Interviewer: The target is an archaeal cysteine methyltransferase, with this sequence: MSANKKQKVKEKVYFFLKKIPKGKVTTYKAIANACNISPRQVGKILSENPYYNVPCHRVVRSDGNVGGFTWEEKQNQKKKITLLKKEGVNIKGKKILNFKQVFLYP

The starting minibinder is: QRYAHRVDGAMEDLEDVYDRYGRPFEPEAARLLAEAEAVARSSPDPAAGLDRFVDRVEDELARQ

Predicted starting complex, target first:
Amino acid sequence: MSANKKQKVKEKVYFFLKKIPKGKVTTYKAIANACNISPRQVGKILSENPYYNVPCHRVVRSDGNVGGFTWEEKQNQKKKITLLKKEGVNIKGKKILNFKQVFLYP
Amino acid sequence: QRYAHRVDGAMEDLEDVYDRYGRPFEPEAARLLAEAEAVARSSPDPAAGLDRFVDRVEDELARQ
Repeated sequence: MSANKKQKVKEKVYFFLKKIPKGKVTTYKAIANACNISPRQVGKILSENPYYNVPCHRVVRSDGNVGGFTWEEKQNQKKKITLLKKEGVNIKGKKILNFKQVFLYP
Repeated sequence: QRYAHRVDGAMEDLEDVYDRYGRPFEPEAARLLAEAEAVARSSPDPAAGLDRFVDRVEDELARQ
């Protein structure tokens, strides 16, 4: 994939993710499908996100597992869980309750 | 090291791989996560390392 196409895909991922409101989540697979890329490529793009207004903490795994998160250059799943709970997502342990009700396909 | 989202993306890929081969993912999920984290941590390029890891798992499933 050319450098120009890579940048366009990044912008598309960020565009879709900005549409996911507080209290809702999406998945790596859902974004991957919307952008015609792999879940691994979505993971890479989100790990490189420099923008605080792109809510990458709202991207979770398809089985409802919250997954991982980087905060202040460290792995911090607890911060992801805290942010999601503050936004009104119900979580028990590492799993989102009523996942089908809070999941949005971008 | 900022690899948490990369590991999650790989796990989503692995779940799809297991589904394509008709194999249950859940019994393997913890082991695969631990391996993916180790690959991401030890690789100078975590994305490339995870690509190779997913490919290896798929090859193993294909050989049965």

Designer: All structures and outcomes here are computed predictions, untested by experiment.

Interviewer: What do the binder mutations A4->V and L50->I do?

Designer: They rank worse, so the starting design remains the parent sequence. A4 rests against the target's G68 and F69, while the bulkier valine meets G68 and T70. Position 50 only grazes the target's R40 either way. The binder's D13 also loses its hydrogen bond to the R40 backbone, which may contribute.

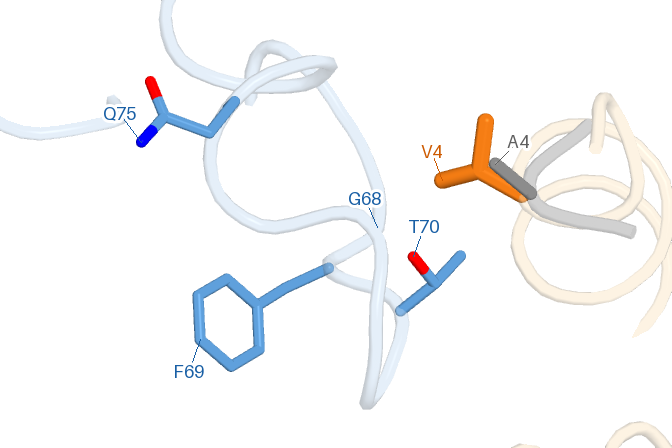
A4->V near target G68, F69 and T70, with the old side chain gray, the new one orange and target residues blue. Only one of the repeated predictions is pictured each time, with dashes for its possible hydrogen bonds; the description keeps to bonds found in a majority of the models.

Interviewer: How about A4->S with D13->R?

Designer: That scores far below the parent sequence, with no reliable bound structure. D13 normally forms a salt bridge with the target's R40 and hydrogen-bonds to its backbone. An arginine there would plausibly be repelled, though A4's packing is altered too.

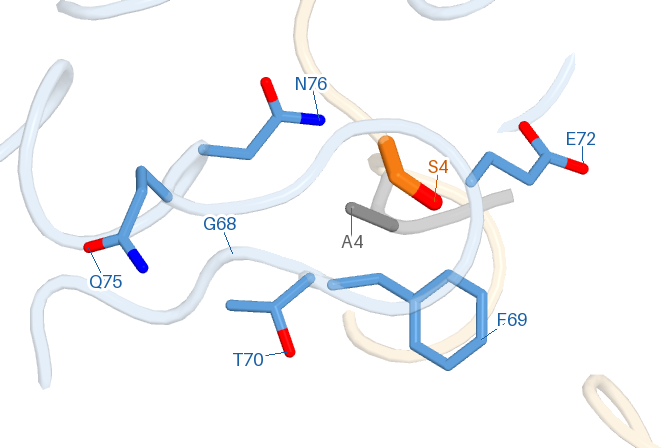
A4->S near target G68, F69 and T70.

Interviewer: And A4->S with R6->H, M11->F and D51->V?

Designer: This variant is predicted to bind worse. H6 keeps a hydrogen bond to the target's S47, but the salt bridges from position 6 to target E48 and from 51 to target R40 vanish. That may outweigh F11's new packing on target R61. S4 shifts toward target T70 and E73 in a complex that still forms, pointing to D13->R as the previous trial's larger problem.

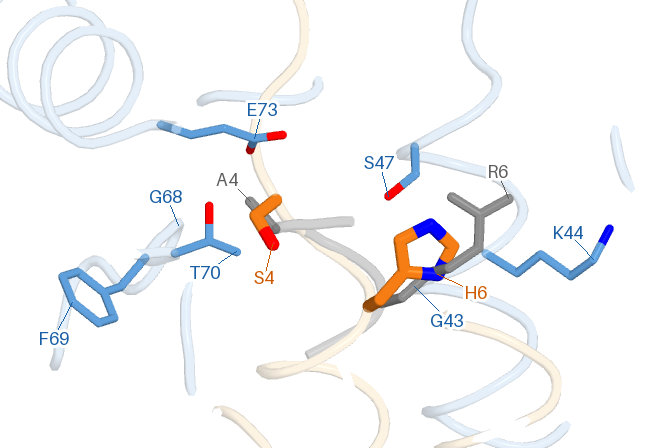
R6->H and A4->S near target K44, S47, T70 and E73.

Interviewer: What happens with R2->N, A4->T, R6->F and G9->L?

Designer: The ranking falls sharply, and the model cannot place the binder confidently. Phenylalanine cannot reproduce R6's polar bonds to the target's S47 and E48. G9 lies close to target Y28, P39 and R40, where leucine may not fit. No single cause is isolated.

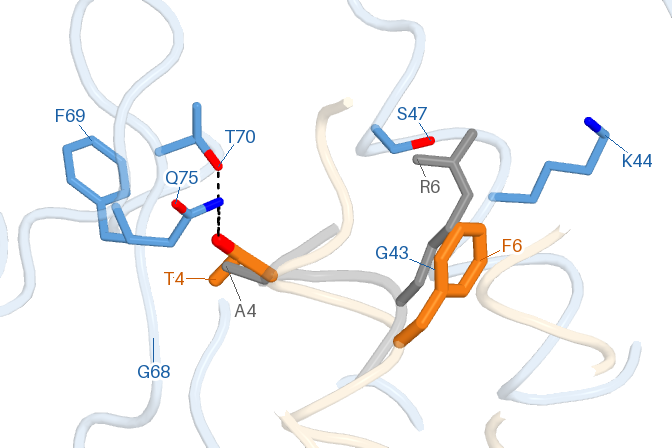
R6->F and A4->T near target K44, S47 and G68.

Interviewer: Suppose we take H5->Q, M11->E, E12->M and D51->K?

Designer: By the model, that is far less likely to bind, and its position is uncertain. H5 normally nestles against the target's Y28, G43 and L46. Methionine cannot replace E12's hydrogen bonds to target K29 and S62, and K51 would bring a positive charge to target R40. Any of these could hurt.

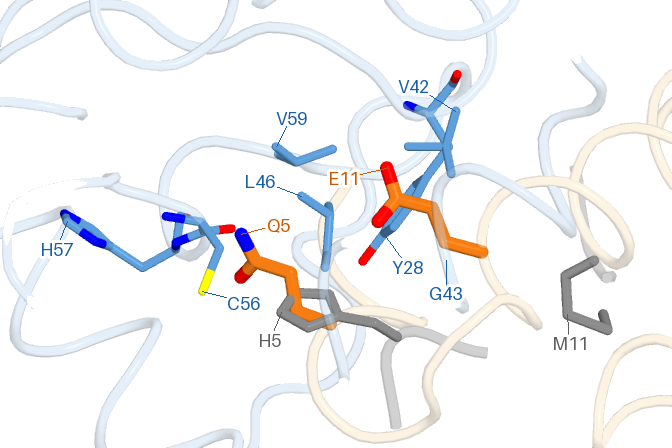
H5->Q and M11->E, overlaid on the earlier pose, near target Y28, G43 and L46.

Interviewer: What about E12->L and D13->H?

Designer: They rank far worse, again without a trustworthy complex. Both acids accept hydrogen bonds from the target's backbone, E12 at K29 and S62, and D13 at R40. Removing them probably leaves those groups poorly partnered.

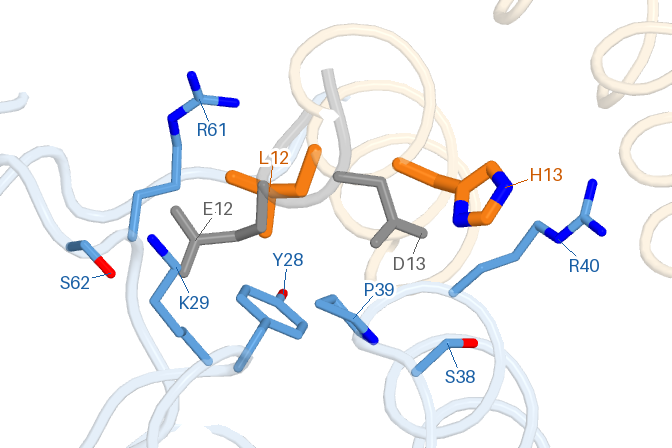
E12->L and D13->H near target K29, P39, R40 and S62.

Interviewer: And Y3->L with E12->D?

Designer: This pair scores far above the parent sequence and replaces it. D12 keeps the glutamate's hydrogen bonds and adds one to the target's Y28 backbone, suggesting that the shorter acid sits better there. The binder's M11 now packs on target R61, and its E15 bonds to target S62. L3 gives up the tyrosine's contact with target Q75 and just brushes T70. The aspartate is the likelier cause, but it is not tested alone.

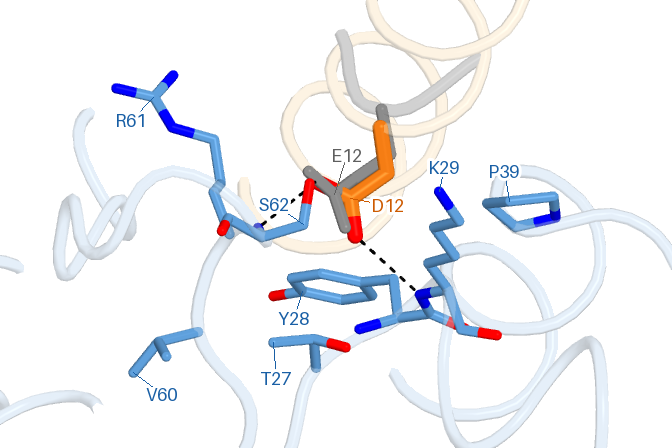
E12->D near target Y28, K29, R61 and S62.

Interviewer: How do H5->T, E15->D, D55->S and D59->A fare?

Designer: They rank better, and all are carried forward. The smaller T5 trades the histidine's broad packing for contact with the target's G68 and a bond from its own backbone to target Y28. The binder's R2 and L3 now reach target N76, so the start of the helix may settle differently. D15 loses the bond to target S62, and positions 55 and 59 make no lasting contact, leaving the credit unclear.

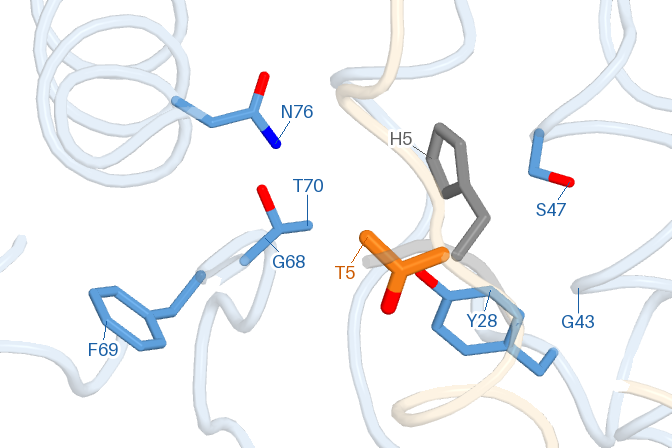
H5->T near target Y28, G43 and G68.

Interviewer: What comes of R2->N and L3->E?

Designer: The ranking is about level, so the parent sequence stays. N2 rests on the target's S47 instead of bonding to N76. E3 loses the leucine's packing on target H57, N76, K79 and K80, and approaches the like-charged E72. The binder's T5 gains a bond to the target's G43 backbone, which may compensate.

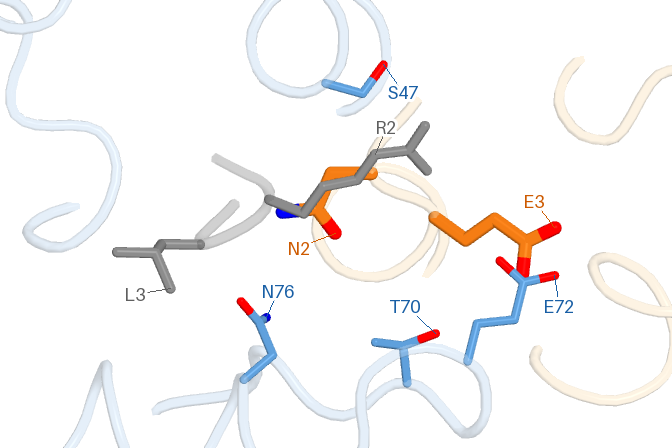
L3->E and R2->N, with the old binder overlaid on the new pose, near target S47, E72 and N76.

Interviewer: And E37->Q with A47->I?

Designer: Predicted binding is much worse. The binder's E37 touches the target's F69, whereas Q37 has no steady partner. I47 packs on target K44 just as alanine does, and the binder's R2 and L3 lose target N76. These changes don't clearly explain so large a drop.

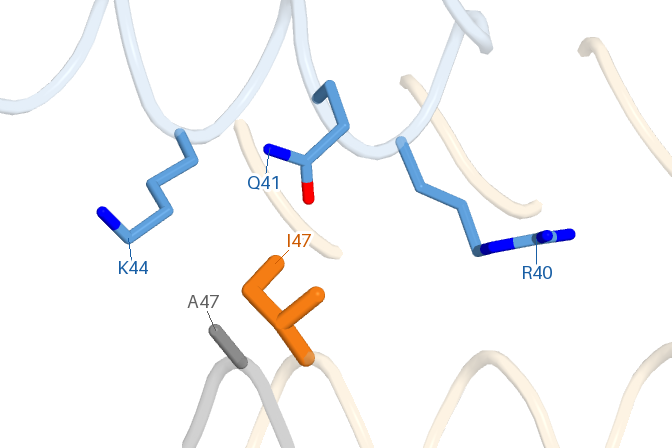
A47->I near target R40, Q41 and K44.

Interviewer: What do D16->N and A34->D do?

Designer: They score above the parent sequence, and both are kept. N16 exchanges a salt bridge with the target's K29 for a hydrogen bond. On the second helix, D34 hydrogen-bonds to target W71, where alanine made no stable contact, perhaps adding an anchor. The binder's T5 also bonds to the target's G43 backbone, while R2 and L3 release target N76. Either mutation could drive the gain.

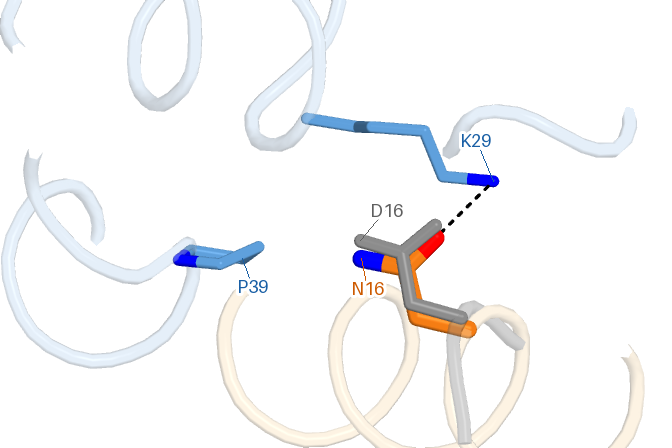
D16->N near target K29 and P39.

Interviewer: How about L33->V and D34->N?

Designer: That ranks far worse. N34 loses the bond to the target's W71, and V33 no longer skims target F69. Asparagine is a weaker hydrogen-bond acceptor than aspartate, but earlier designs manage with alanine here, so the lost bond may be only part of the reason.

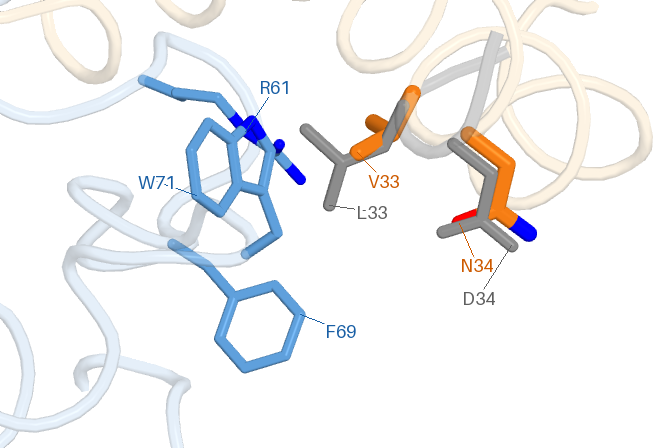
D34->N and L33->V near target R61, F69 and W71.

Interviewer: And D8->N, D13->S, N16->D and P24->L?

Designer: The model finds this far less likely to bind and settles on no convincing arrangement. D8 normally forms a salt bridge with the target's R61 and hydrogen-bonds to Y28 and the G68 backbone. Neutralizing both it and D13 is the probable cause, since D16 is tolerated earlier and P24 has no regular contact.

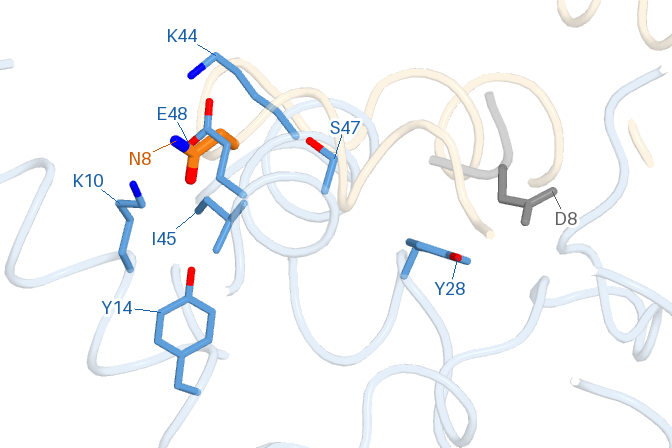
D8->N, overlaid on the earlier pose, with target Y28, K44 and S47.

Interviewer: What happens with T5->R and E37->Y?

Designer: They score far below the parent sequence, with no dependable docking. T5 now bonds to the target's backbone at G43 and S47, in a spot that may not suit a long, charged arginine. Tyrosine would probably disrupt E37's bond to the backbone of target W71.

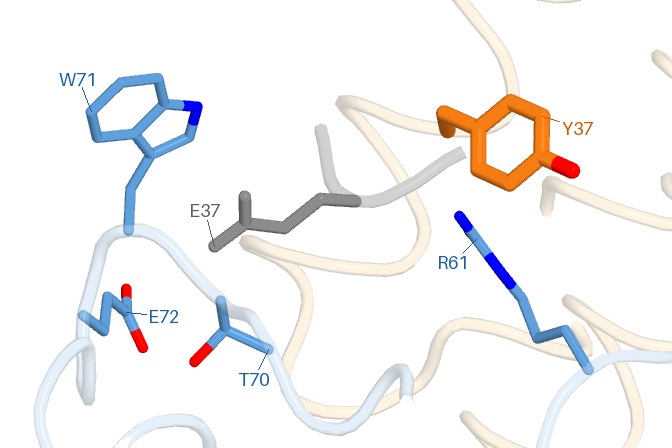
E37->Y, overlaid on the earlier pose, near target T70, W71 and E72.

Interviewer: And R2->E with D13->I?

Designer: The pair ranks far worse, leaving the binder's placement unresolved. R2 hardly meets the target's S47, so suspicion falls on isoleucine, which offers target R40 neither a charge nor a side-chain hydrogen bond.

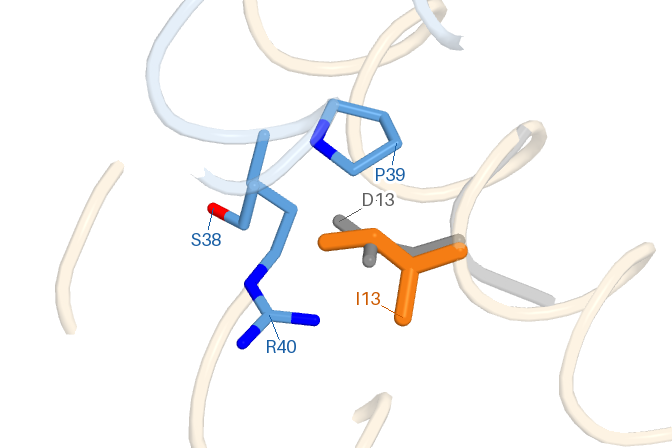
D13->I, overlaid on the earlier pose, near target S38, P39 and R40.

Interviewer: What about D34->S and D51->Q?

Designer: Binding is predicted to be far worse, and no credible complex emerges. Serine may not reach the target's W71, and glutamine cannot form a salt bridge with target R40. The earlier D51->V variant still docks, so losing that bridge seems insufficient on its own.

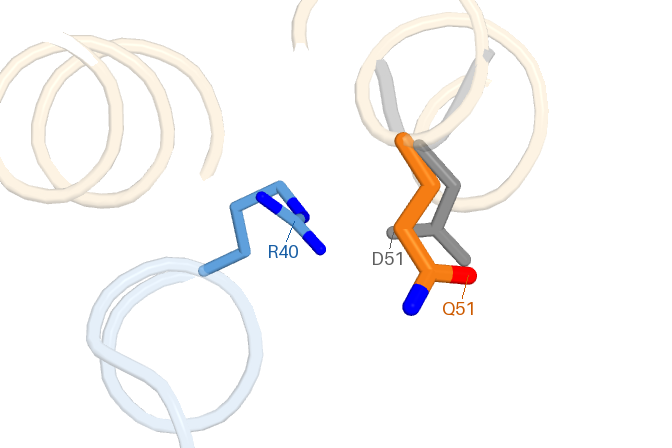
D51->Q, overlaid on the earlier pose, near target R40.

Interviewer: How do Q1->H and R6->K fare?

Designer: They score far below the parent sequence. K6 stays positive and packs on the target's K44 and S47, yet loses the bonds to S47 and E48, perhaps because it lacks arginine's reach and broad bonding group. H1 loses a backbone bond to target E73. The binder's D34 and E37 also lose their bonds to target W71, so the cost may be spread out.

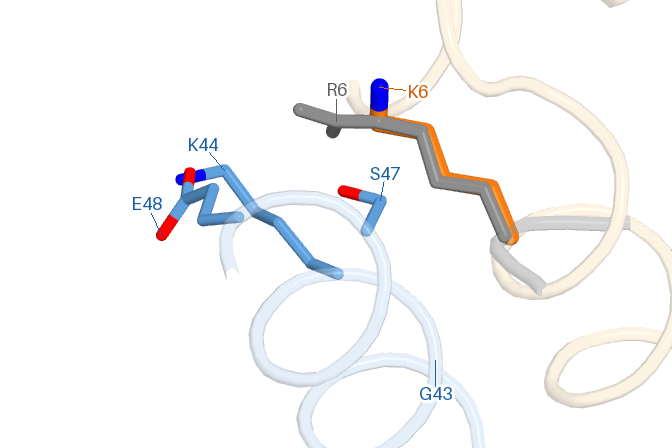
R6->K near target K44, S47 and E48.

Interviewer: And T5->L with G9->F?

Designer: That ranks far worse, with no reliable fit. Leucine lacks threonine's hydroxyl, and phenylalanine probably crowds the target's Y28, P39 and R40, which already lie close to G9.

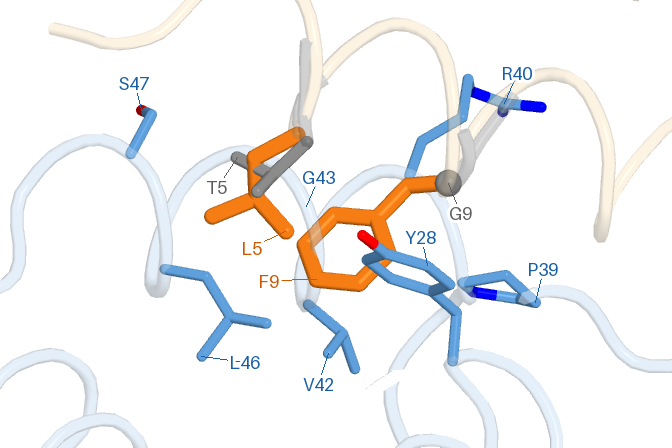
T5->L and G9->F, overlaid on the earlier pose, near target Y28, P39, R40 and G43.

Interviewer: Which design comes out best overall?

Designer: The one carrying Y3->L, H5->T, E12->D, E15->D, D16->N, A34->D, D55->S and D59->A. It ranks far above the start, with a confidently predicted interface. Its sequence is: QRLATRVDGAMDDLDNVYDRYGRPFEPEAARLLDEAEAVARSSPDPAAGLDRFVSRVEAELARQ

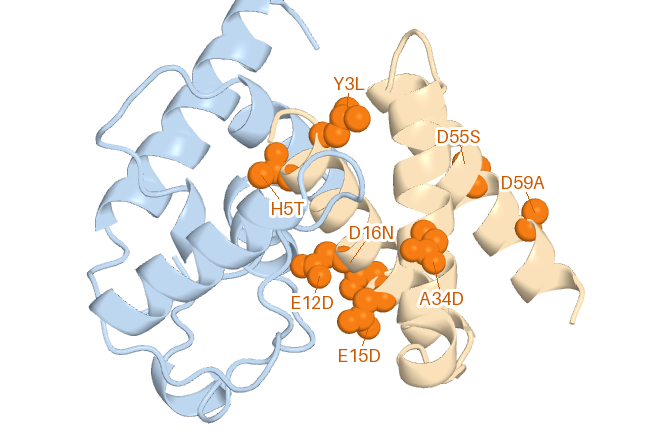
The final complex, with the target pale blue, the binder pale orange and side chains that differ from the start as orange spheres.

Interviewer: What does this target want from a binder?

Designer: The predictions favor short acids along the first helix: D8 for the target's R61 and Y28, D12 for its backbone at Y28, K29 and S62, and D13 for its R40. Around them, they favor small residues at 4 and 9, a compact polar threonine at 5, and arginine at 6 for target S47 and E48. The other helices contribute D34 and E37 at target W71, and D51 at target R40. Binder positions 2 and 3 look more forgiving.

Because the mutations come in groups, these individual preferences are inferences. The predictions argue against neutralizing or reversing those acids, adding bulk at 9, or shortening R6, even when its charge is kept.